The binder studied here covers a largely helical surface of a DUF2019 domain-containing protein from Bacillota, where hydrophobic side chains lie among charged ones. It is a nanobody of 126 residues. Every structure and outcome below is a computed prediction, untested by experiment.

Target sequence: MNKDMIELIEEFIENAIIHGKATYDGDYKRGNKAGDKLFEICQMMKENIGLAQNMLDILLCNDEPNVKIWACSIALDMGYKVIEVEKMLRKLSEMPEIGILGFDAKMILETMDKL

Starting nanobody: QVQLQESGGGLVQAGGSLRLSCAASGGTISTYALAWFRQAPGKAREFAAGISSSGGVIDYEDSVKGRFTISRDNAKNTMYLQMNSLKPEDTAVYYCAARDVSPAQRYLRGMGPFYWGKGTQVTVSS

Computed backbone of the complex, before any changes:
Amino acid sequence: MNKDMIELIEEFIENAIIHGKATYDGDYKRGNKAGDKLFEICQMMKENIGLAQNMLDILLCNDEPNVKIWACSIALDMGYKVIEVEKMLRKLSEMPEIGILGFDAKMILETMDKL
Amino acid sequence: QVQLQESGGGLVQAGGSLRLSCAASGGTISTYALAWFRQAPGKAREFAAGISSSGGVIDYEDSVKGRFTISRDNAKNTMYLQMNSLKPEDTAVYYCAARDVSPAQRYLRGMGPFYWGKGTQVTVSS
Repeated sequence: MNKDMIELIEEFIENAIIHGKATYDGDYKRGNKAGDKLFEICQMMKENIGLAQNMLDILLCNDEPNVKIWACSIALDMGYKVIEVEKMLRKLSEMPEIGILGFDAKMILETMDKL
Repeated sequence: QVQLQESGGGLVQAGGSLRLSCAASGGTISTYALAWFRQAPGKAREFAAGISSSGGVIDYEDSVKGRFTISRDNAKNTMYLQMNSLKPEDTAVYYCAARDVSPAQRYLRGMGPFYWGKGTQVTVSS
């Protein structure tokens, strides 16, 4: 928990940063490629709840807005730290400087019926 | 795969109005979150306005709030941006964007692929 988990966390962070930047830049091919990798990591997390929770405890603390947004989405999907994640999403949704990422946070909150 | 085409750009005097359209083909927009971005000369592309698939969430960049209105007409498969009280700093190429948020996406709804139009030029003269 251990080298493989650390590598997954690093890959998650790298691809979430790429995905966020590509969304700003309109580079949909690069963004979609990063999103596909994130979906793969998320599927592995859903198949191993212990691994997922250990990863999320780290990822939810990351300062990058799009890392938080992806981590929040997975945490909600798994029912993990829901109250804390809702608070993080509301904070992100109110940050004008992150542009579309704030809009993304609002859309996630809408799916929770919290808007 | 959905394809997007912007129209309605052009040259307008400061204080004037324009309405941009984004027509979709190759798929319905009803399950898509939609947005407008803009890119001024020499600057990075930036988010201007967004509207959720339900229409229940609408967001604007601070610099356009109160002047721009995003809307969608799913029956016409089209999104609009009404731009009022235009300023020279609104001069940019405007891009429409769509992201599929259908229930068929797995547990990461709202994080699906983004599709982009080719852009339409808006020039606001002083």

Numbering runs sequentially along each chain, without an antibody scheme. At the start, the binder's CDR2 loop lies against target F103, K106, M107 and E110, while CDR3 reaches target F39, C42, W70 and their neighbours. All substitutions are in the binder, and each variant is compared with its parent, the best design so far.

## P113L/F114M

In CDR3, P113 grazes target N32, and the backbone of F114 hydrogen-bonds to it. How does P113L/F114M affect recognition of the target?

Predicted recognition is essentially the same, and the parent stays. L113 rests against N32, and M114 keeps the hydrogen bond, plausibly because a backbone bond needs no particular side chain.

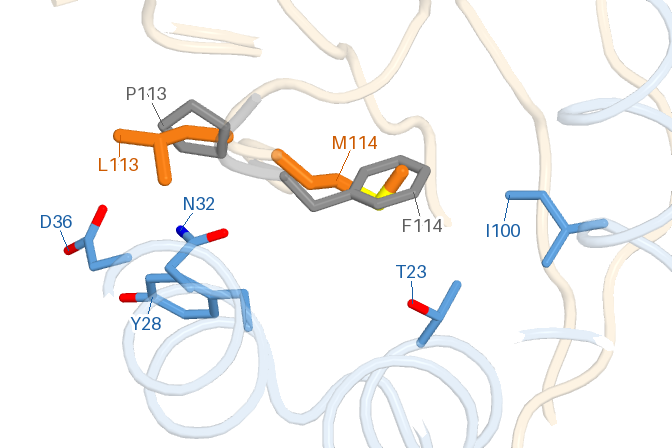
P113L/F114M near target T23, Y28 and N32, with old side chains gray, new ones orange and target residues blue. Each close-up shows one of several predicted models, with close polar atoms joined by dashes; only those that persist from model to model count as bonds in the text.

## G50D/V57I

In CDR2, G50 brushes target F103, while V57 lies against target F103, K106 and E110. What verdict describes the effect of G50D/V57I?

Decline, and the predicted drop is large. The variant has no reliable placement on the target. A charged side chain may fit poorly beside F103, but the larger isoleucine could also contribute.

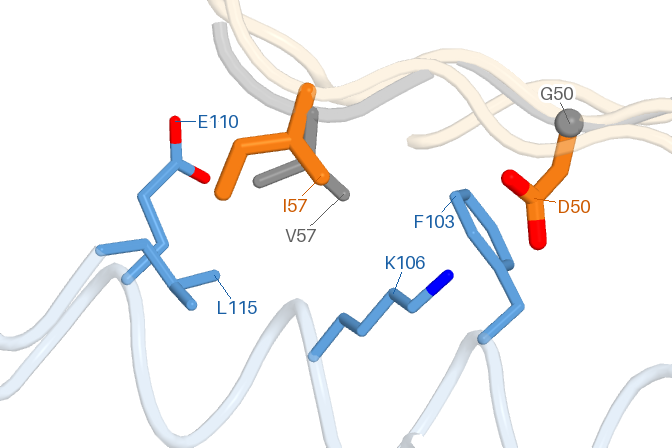
G50D/V57I laid onto the parent's pose, near target F103, K106 and E110.

## S52I

S52 in CDR2 touches target M107 and hydrogen-bonds to target E110. Which binds more strongly, S52I or the parent?

The parent is predicted to be stronger. I52 makes no lasting contact, and binder S54 also loses its hydrogen bond to E110. Isoleucine has no hydroxyl to offer the carboxylate, and its bulk probably disturbs the neighbouring serine.

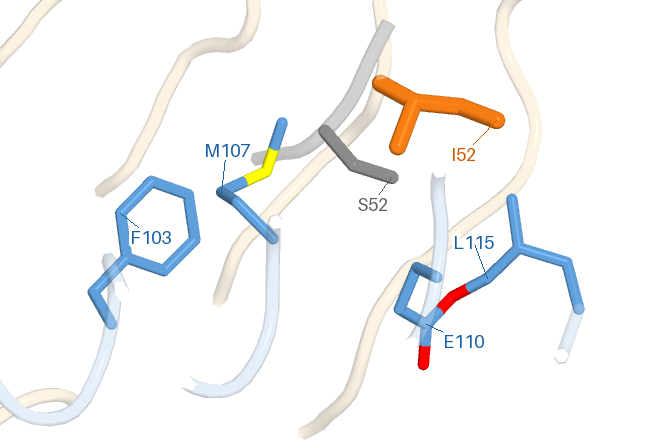
S52I near target F103, M107 and E110.

## S52Y/F114V

The parent anchors S52 at target M107 and E110, and the F114 backbone at target N32. What does S52Y/F114V do to affinity?

It lowers predicted affinity sharply. Y52 lies against M107 and E110, but neither it nor binder S54 hydrogen-bonds to E110. V114 meets target T23 and loses the N32 bond. Either substitution could matter, though the pattern again suggests that position 52 suits a small polar residue.

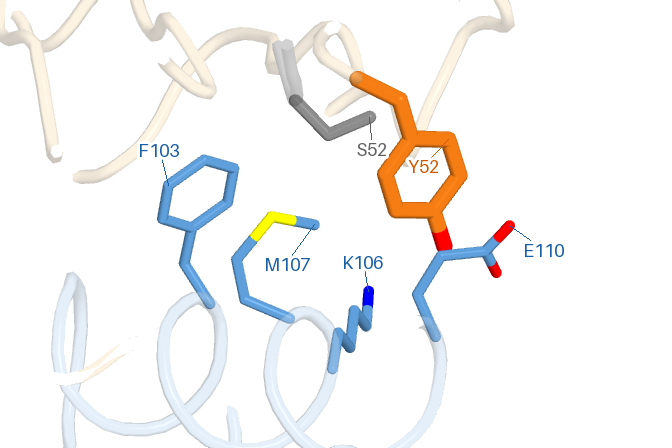
S52Y near target K106, M107 and E110.

## Q105F/R106K

Neither Q105 nor R106, both in CDR3, holds a steady contact with the target. Is Q105F/R106K a gain, a loss or neutral for binding?

It is a predicted gain and becomes the parent. F105 settles against target F39, C42, Q43, K46, I74 and D77. Binder K106 touches target T111 and makes a backbone hydrogen bond to D77. Binder Y107, previously beside target C42, Q43 and K46, shifts toward target S73 and L76. Burying an aromatic ring in this partly hydrophobic patch is a likely benefit, although the substitutions' shares cannot be separated.

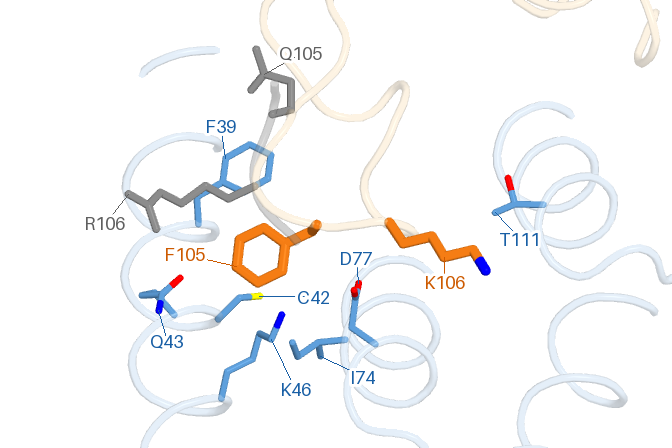
Q105F/R106K, with the old binder laid onto the new pose, near target F39, C42, I74, D77 and T111.

## Y107K

Binder Y107 now lies against target S73, L76, D77, T111 and M112, with backbone hydrogen bonds to S73 and D77. How does Y107K affect recognition?

Predicted recognition suffers. K107 exchanges those contacts for a backbone hydrogen bond to target K46, and binder F105 loses target C42 and Q43. The lost packing and a positive charge near K46 may both count against it.

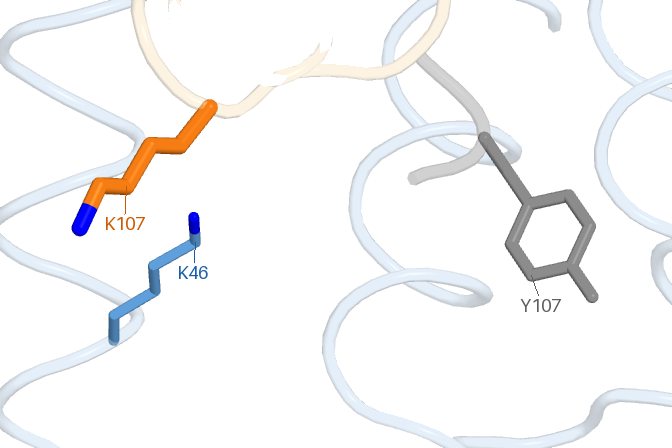
Y107K near target K46, with the old binder laid onto the new pose.

## S54T/Y107E

S54 in CDR2 hydrogen-bonds to target E110, and binder Y107 covers target L76, T111 and M112. What is the effect of S54T/Y107E?

None is evident in the prediction, so the parent stays. T54 only skims E110. E107 forms a salt bridge with target K46, though it also approaches the like charge of target D77. The bridge and new contacts from binder R109 to L76 and T111 may offset the lost ring, so tyrosine does not appear indispensable.

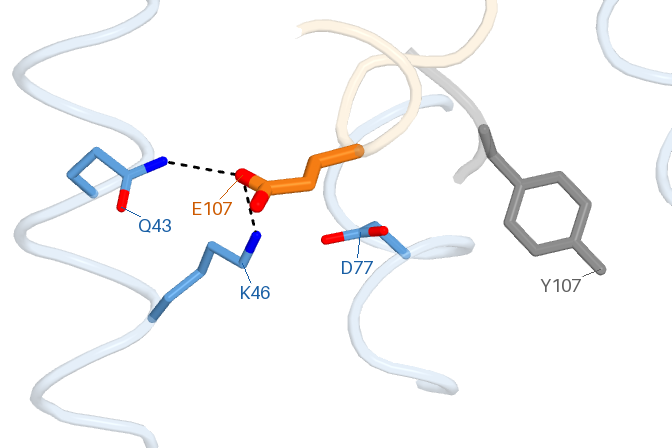
Y107E near target Q43, K46 and D77, with the old binder laid onto the new pose.

## S102E

S102 in CDR3 touches target F39. Which ranks higher for binding, S102E or the parent?

The variant is predicted to be stronger and becomes the parent. E102 still touches F39 and forms no salt bridge, so its own contacts do not explain the improvement. Binder L108 regains target I74 and adds a backbone hydrogen bond to target D77, while binder Y107 loses its bond to target S73. The benefit may come from how the loop sits.

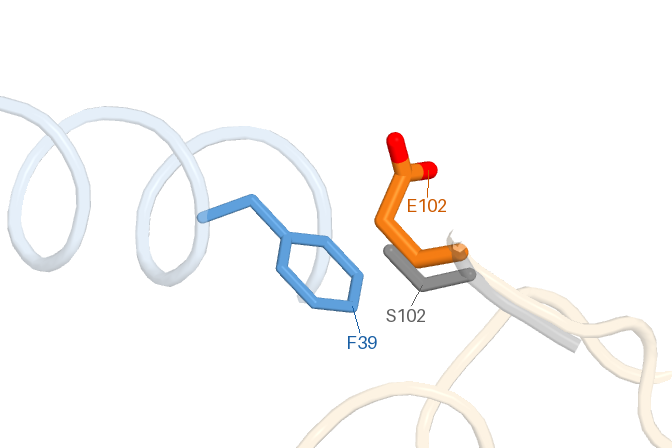
S102E beside target F39.

## R99P

R99, at the base of CDR3, forms a salt bridge with target D104. What does R99P do to affinity?

Predicted affinity falls steeply. P99 has no stable target contact, and binder L108 loses target I74 and D77. Proline removes the positive charge and restricts the backbone, so it probably costs both the bridge and some of the loop's fit.

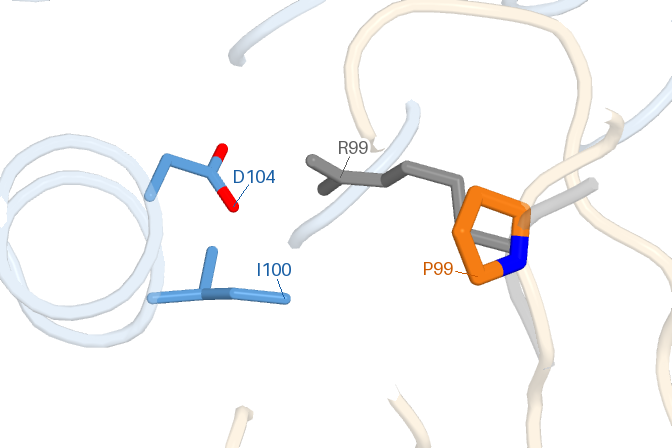
R99P near target I100 and D104.

## I51L/Y107S

I51 in CDR2 grazes target F103, while binder Y107 spans target S73, L76, D77, T111 and M112. Is I51L/Y107S a gain, a loss or neutral?

It is a large predicted loss. L51 grazes F103 as before. S107 only hydrogen-bonds to D77, and binder F105 loses target F39, Q43 and I74. Serine may offer too little in place of the ring, though an effect of I51L cannot be excluded.

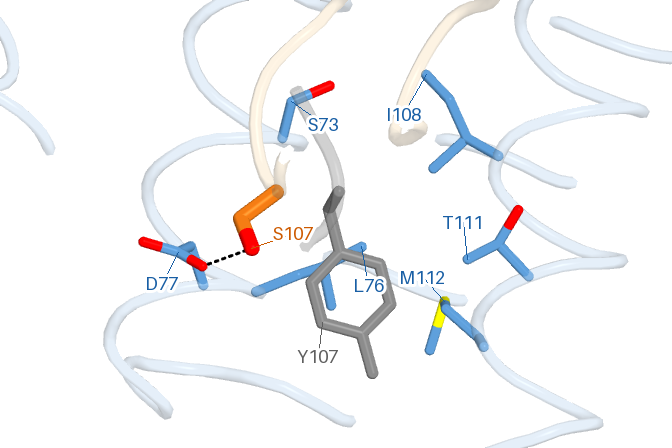
Y107S near target L76, D77, T111 and M112.

## D59W/E102R

D59 in CDR2 touches target F103 and forms a salt bridge with target K106, and binder E102 touches target F39. How does D59W/E102R affect recognition?

Recognition is predicted to weaken. W59 lies against target G99, G102 and F103 but gives up K106. R102 keeps F39 and forms a salt bridge with target D36. The new contacts seem not to repay the lost bridge, although either substitution may be responsible.

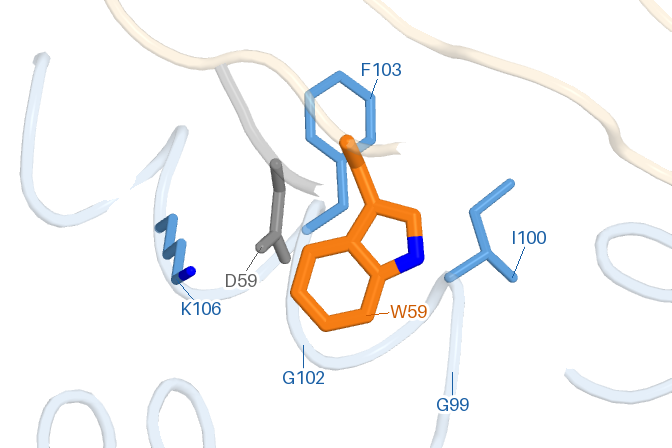
D59W near target G99, G102, F103 and K106.

## D59L/F105M

Binder D59 pairs with target K106, and binder F105 occupies the patch around target F39, C42 and I74. Which word sums up D59L/F105M?

Decline, by a wide predicted margin. L59 touches target F103 but cannot form the salt bridge, and M105 merely brushes target Q43. A flexible methionine apparently fails to stand in for the flat ring, but with both sites disrupted the cost cannot be divided.

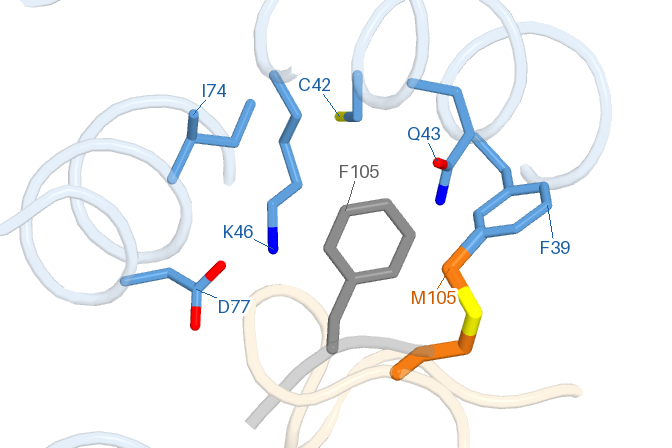
F105M near target F39, C42, Q43 and I74.

## L108Q/G112D

In CDR3, L108 nestles against target F39, C42, W70, S73 and I74, and its backbone hydrogen-bonds to target D77. Binder G112 skims target H19 and F39. Does L108Q/G112D or the parent bind more strongly?

The parent is predicted to be much stronger. Q108 makes only glancing contacts, D112 holds none, and binder F105 loses target Q43 and I74. A polar amide probably suits this hydrophobic patch poorly, and replacing glycine may also strain the loop.

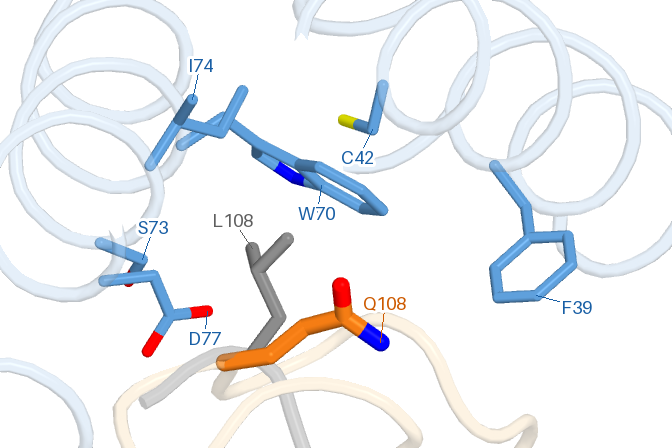
L108Q near target F39, C42, W70 and I74.

## D59E/Y107W

Binder D59 bridges to target K106, and binder Y107 rests on target S73, L76, D77, T111 and M112. What happens to affinity with D59E/Y107W?

It drops greatly in the prediction. E59 preserves the salt bridge, but W107 touches only D77, and binder F105 loses target I74 and D77. The larger ring may unsettle CDR3, or the longer acid may fit less well. Keeping charge and aromatic character is evidently not enough.

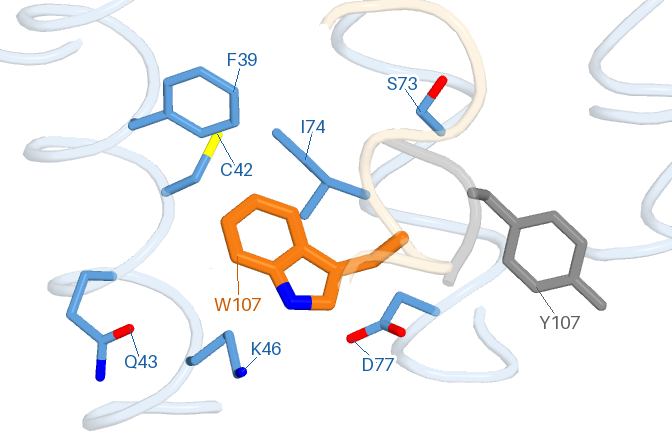
Y107W near target S73, I74 and D77.

## D59Y

Binder D59 touches target F103 and pairs its charge with target K106. Is D59Y alone a gain, a loss or neutral?

It is a predicted loss. Y59 lies against target G102, F103 and K106 and hydrogen-bonds to the backbone of target S93, but the salt bridge is gone. This single substitution suggests that aspartate's charge and compact fit are worth more than the added contacts.

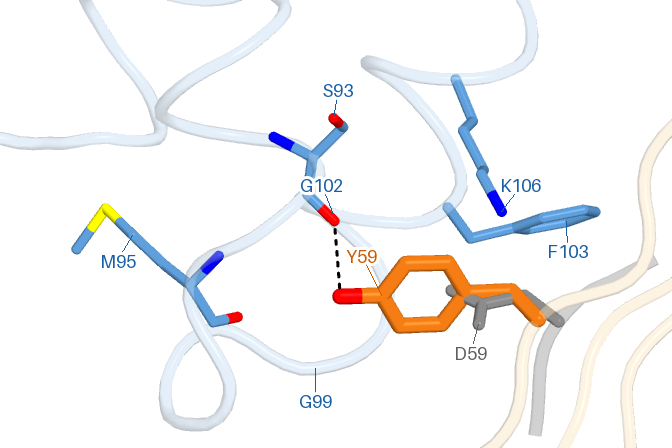
D59Y near target S93, G102, F103 and K106.

## G112P/P113S

In CDR3, G112 brushes target H19 and F39, and P113 rests against target N32. How does G112P/P113S affect recognition?

Predicted recognition worsens. P112 gains a firmer contact with H19, S113 only grazes N32, and binder L108 loses target I74 and D77. Moving the rigid proline into glycine's place probably reshapes the loop, though neither substitution is tested alone.

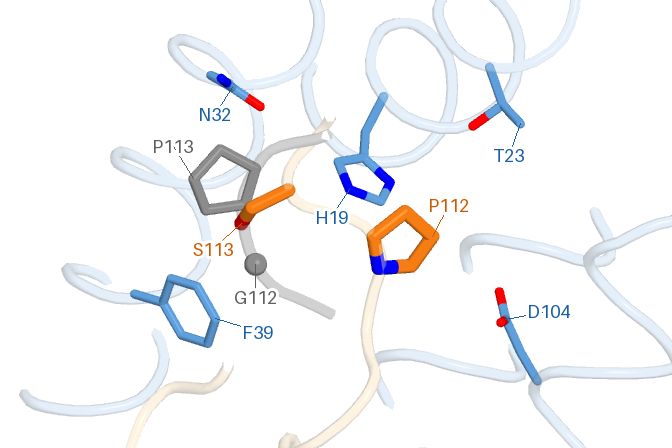
G112P/P113S near target H19, N32 and F39, with the old binder laid onto the new pose.

## F105Q/L108F

Binder F105 and L108 share target F39, C42 and I74, and L108 also reaches target W70. What verdict fits F105Q/L108F?

Decline, and a steep one in the prediction. Q105 just brushes target K46. F108 contacts target C42, K46, I74 and D77, taking over part of the old ring's site while leaving F39 and W70. One ring here seems unable to do the work of phenylalanine and leucine together.

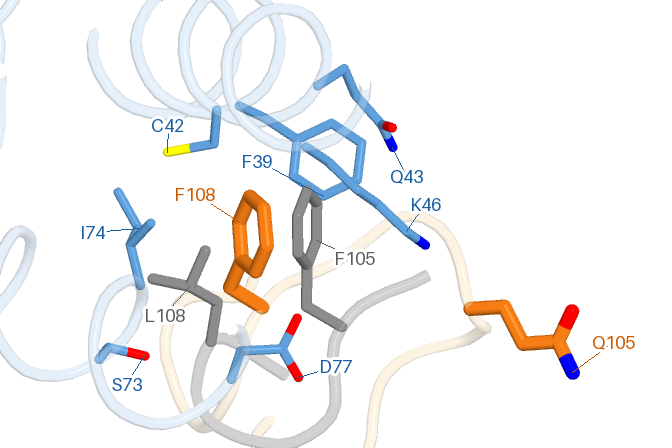
F105Q/L108F near target F39, C42, K46, I74 and D77.

## G50R/A104Y

G50 in CDR2 grazes target F103, and A104 in CDR3 grazes target K46. Which binds more strongly, G50R/A104Y or the parent?

The parent does, by a large predicted margin. Y104 still only grazes K46. R50 presses against F103, while binder S52 loses its packing with target M107 and binder D59 its packing with target K106. As with G50D, crowding at position 50 is plausible, but neither variant isolates it.

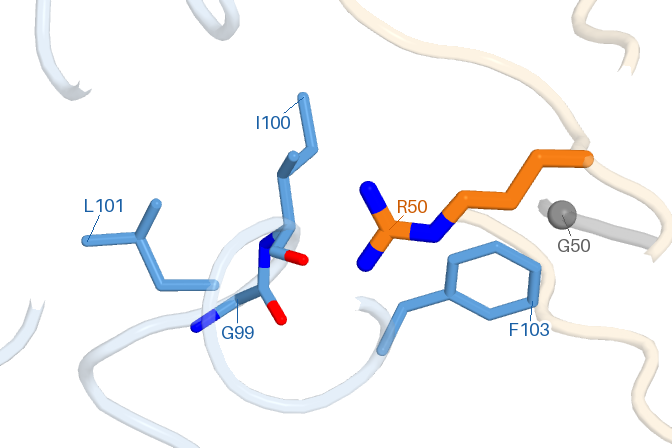
G50R near target G99, I100 and F103.

## What this target wants

The best design carries S102E/Q105F/R106K. It is predicted to bind far better than the start, with a confidently modelled interface.

Final nanobody: QVQLQESGGGLVQAGGSLRLSCAASGGTISTYALAWFRQAPGKAREFAAGISSSGGVIDYEDSVKGRFTISRDNAKNTMYLQMNSLKPEDTAVYYCAARDVEPAFKYLRGMGPFYWGKGTQVTVSS

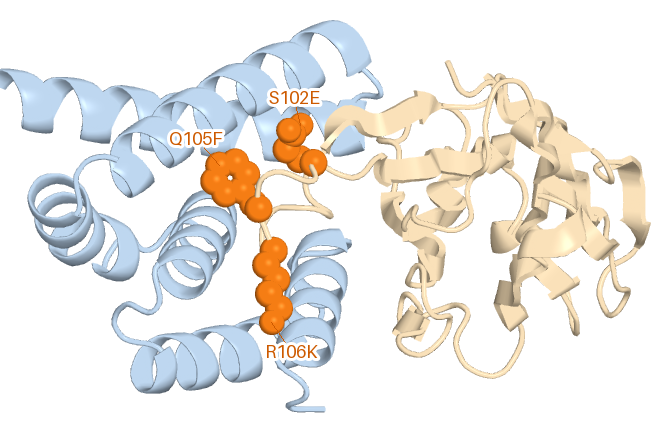
The final complex, with the target pale blue, the binder pale orange and side chains that differ from the start as orange spheres.

The predictions favor hydrophobic CDR3 side chains on the patch formed by target F39, C42, W70 and I74: an aromatic ring at binder 105 alongside leucine at 108. The backbone at binder positions 106 to 108 hydrogen-bonds to target D77. Tyrosine suits binder 107, although glutamate holds level when combined with S54T. Glutamate is preferred to serine at binder 102, for reasons that may be indirect.

Elsewhere, the predictions favor complementary charges, with binder R99 facing target D104 and binder D59 facing target K106. Small hydroxyl side chains at binder 52 and 54 suit target E110, while binder F37, F47 and V57 cover the hydrophobic stretch of target I100, F103 and M107.

They disfavor bulk at binder 52, proline at 99, lysine at 107 and trading the salt bridge at 59 for extra packing. On the weaker evidence of paired substitutions, they also favor keeping the glycines at binder 50 and 112 and avoiding polar side chains at 105 and 108.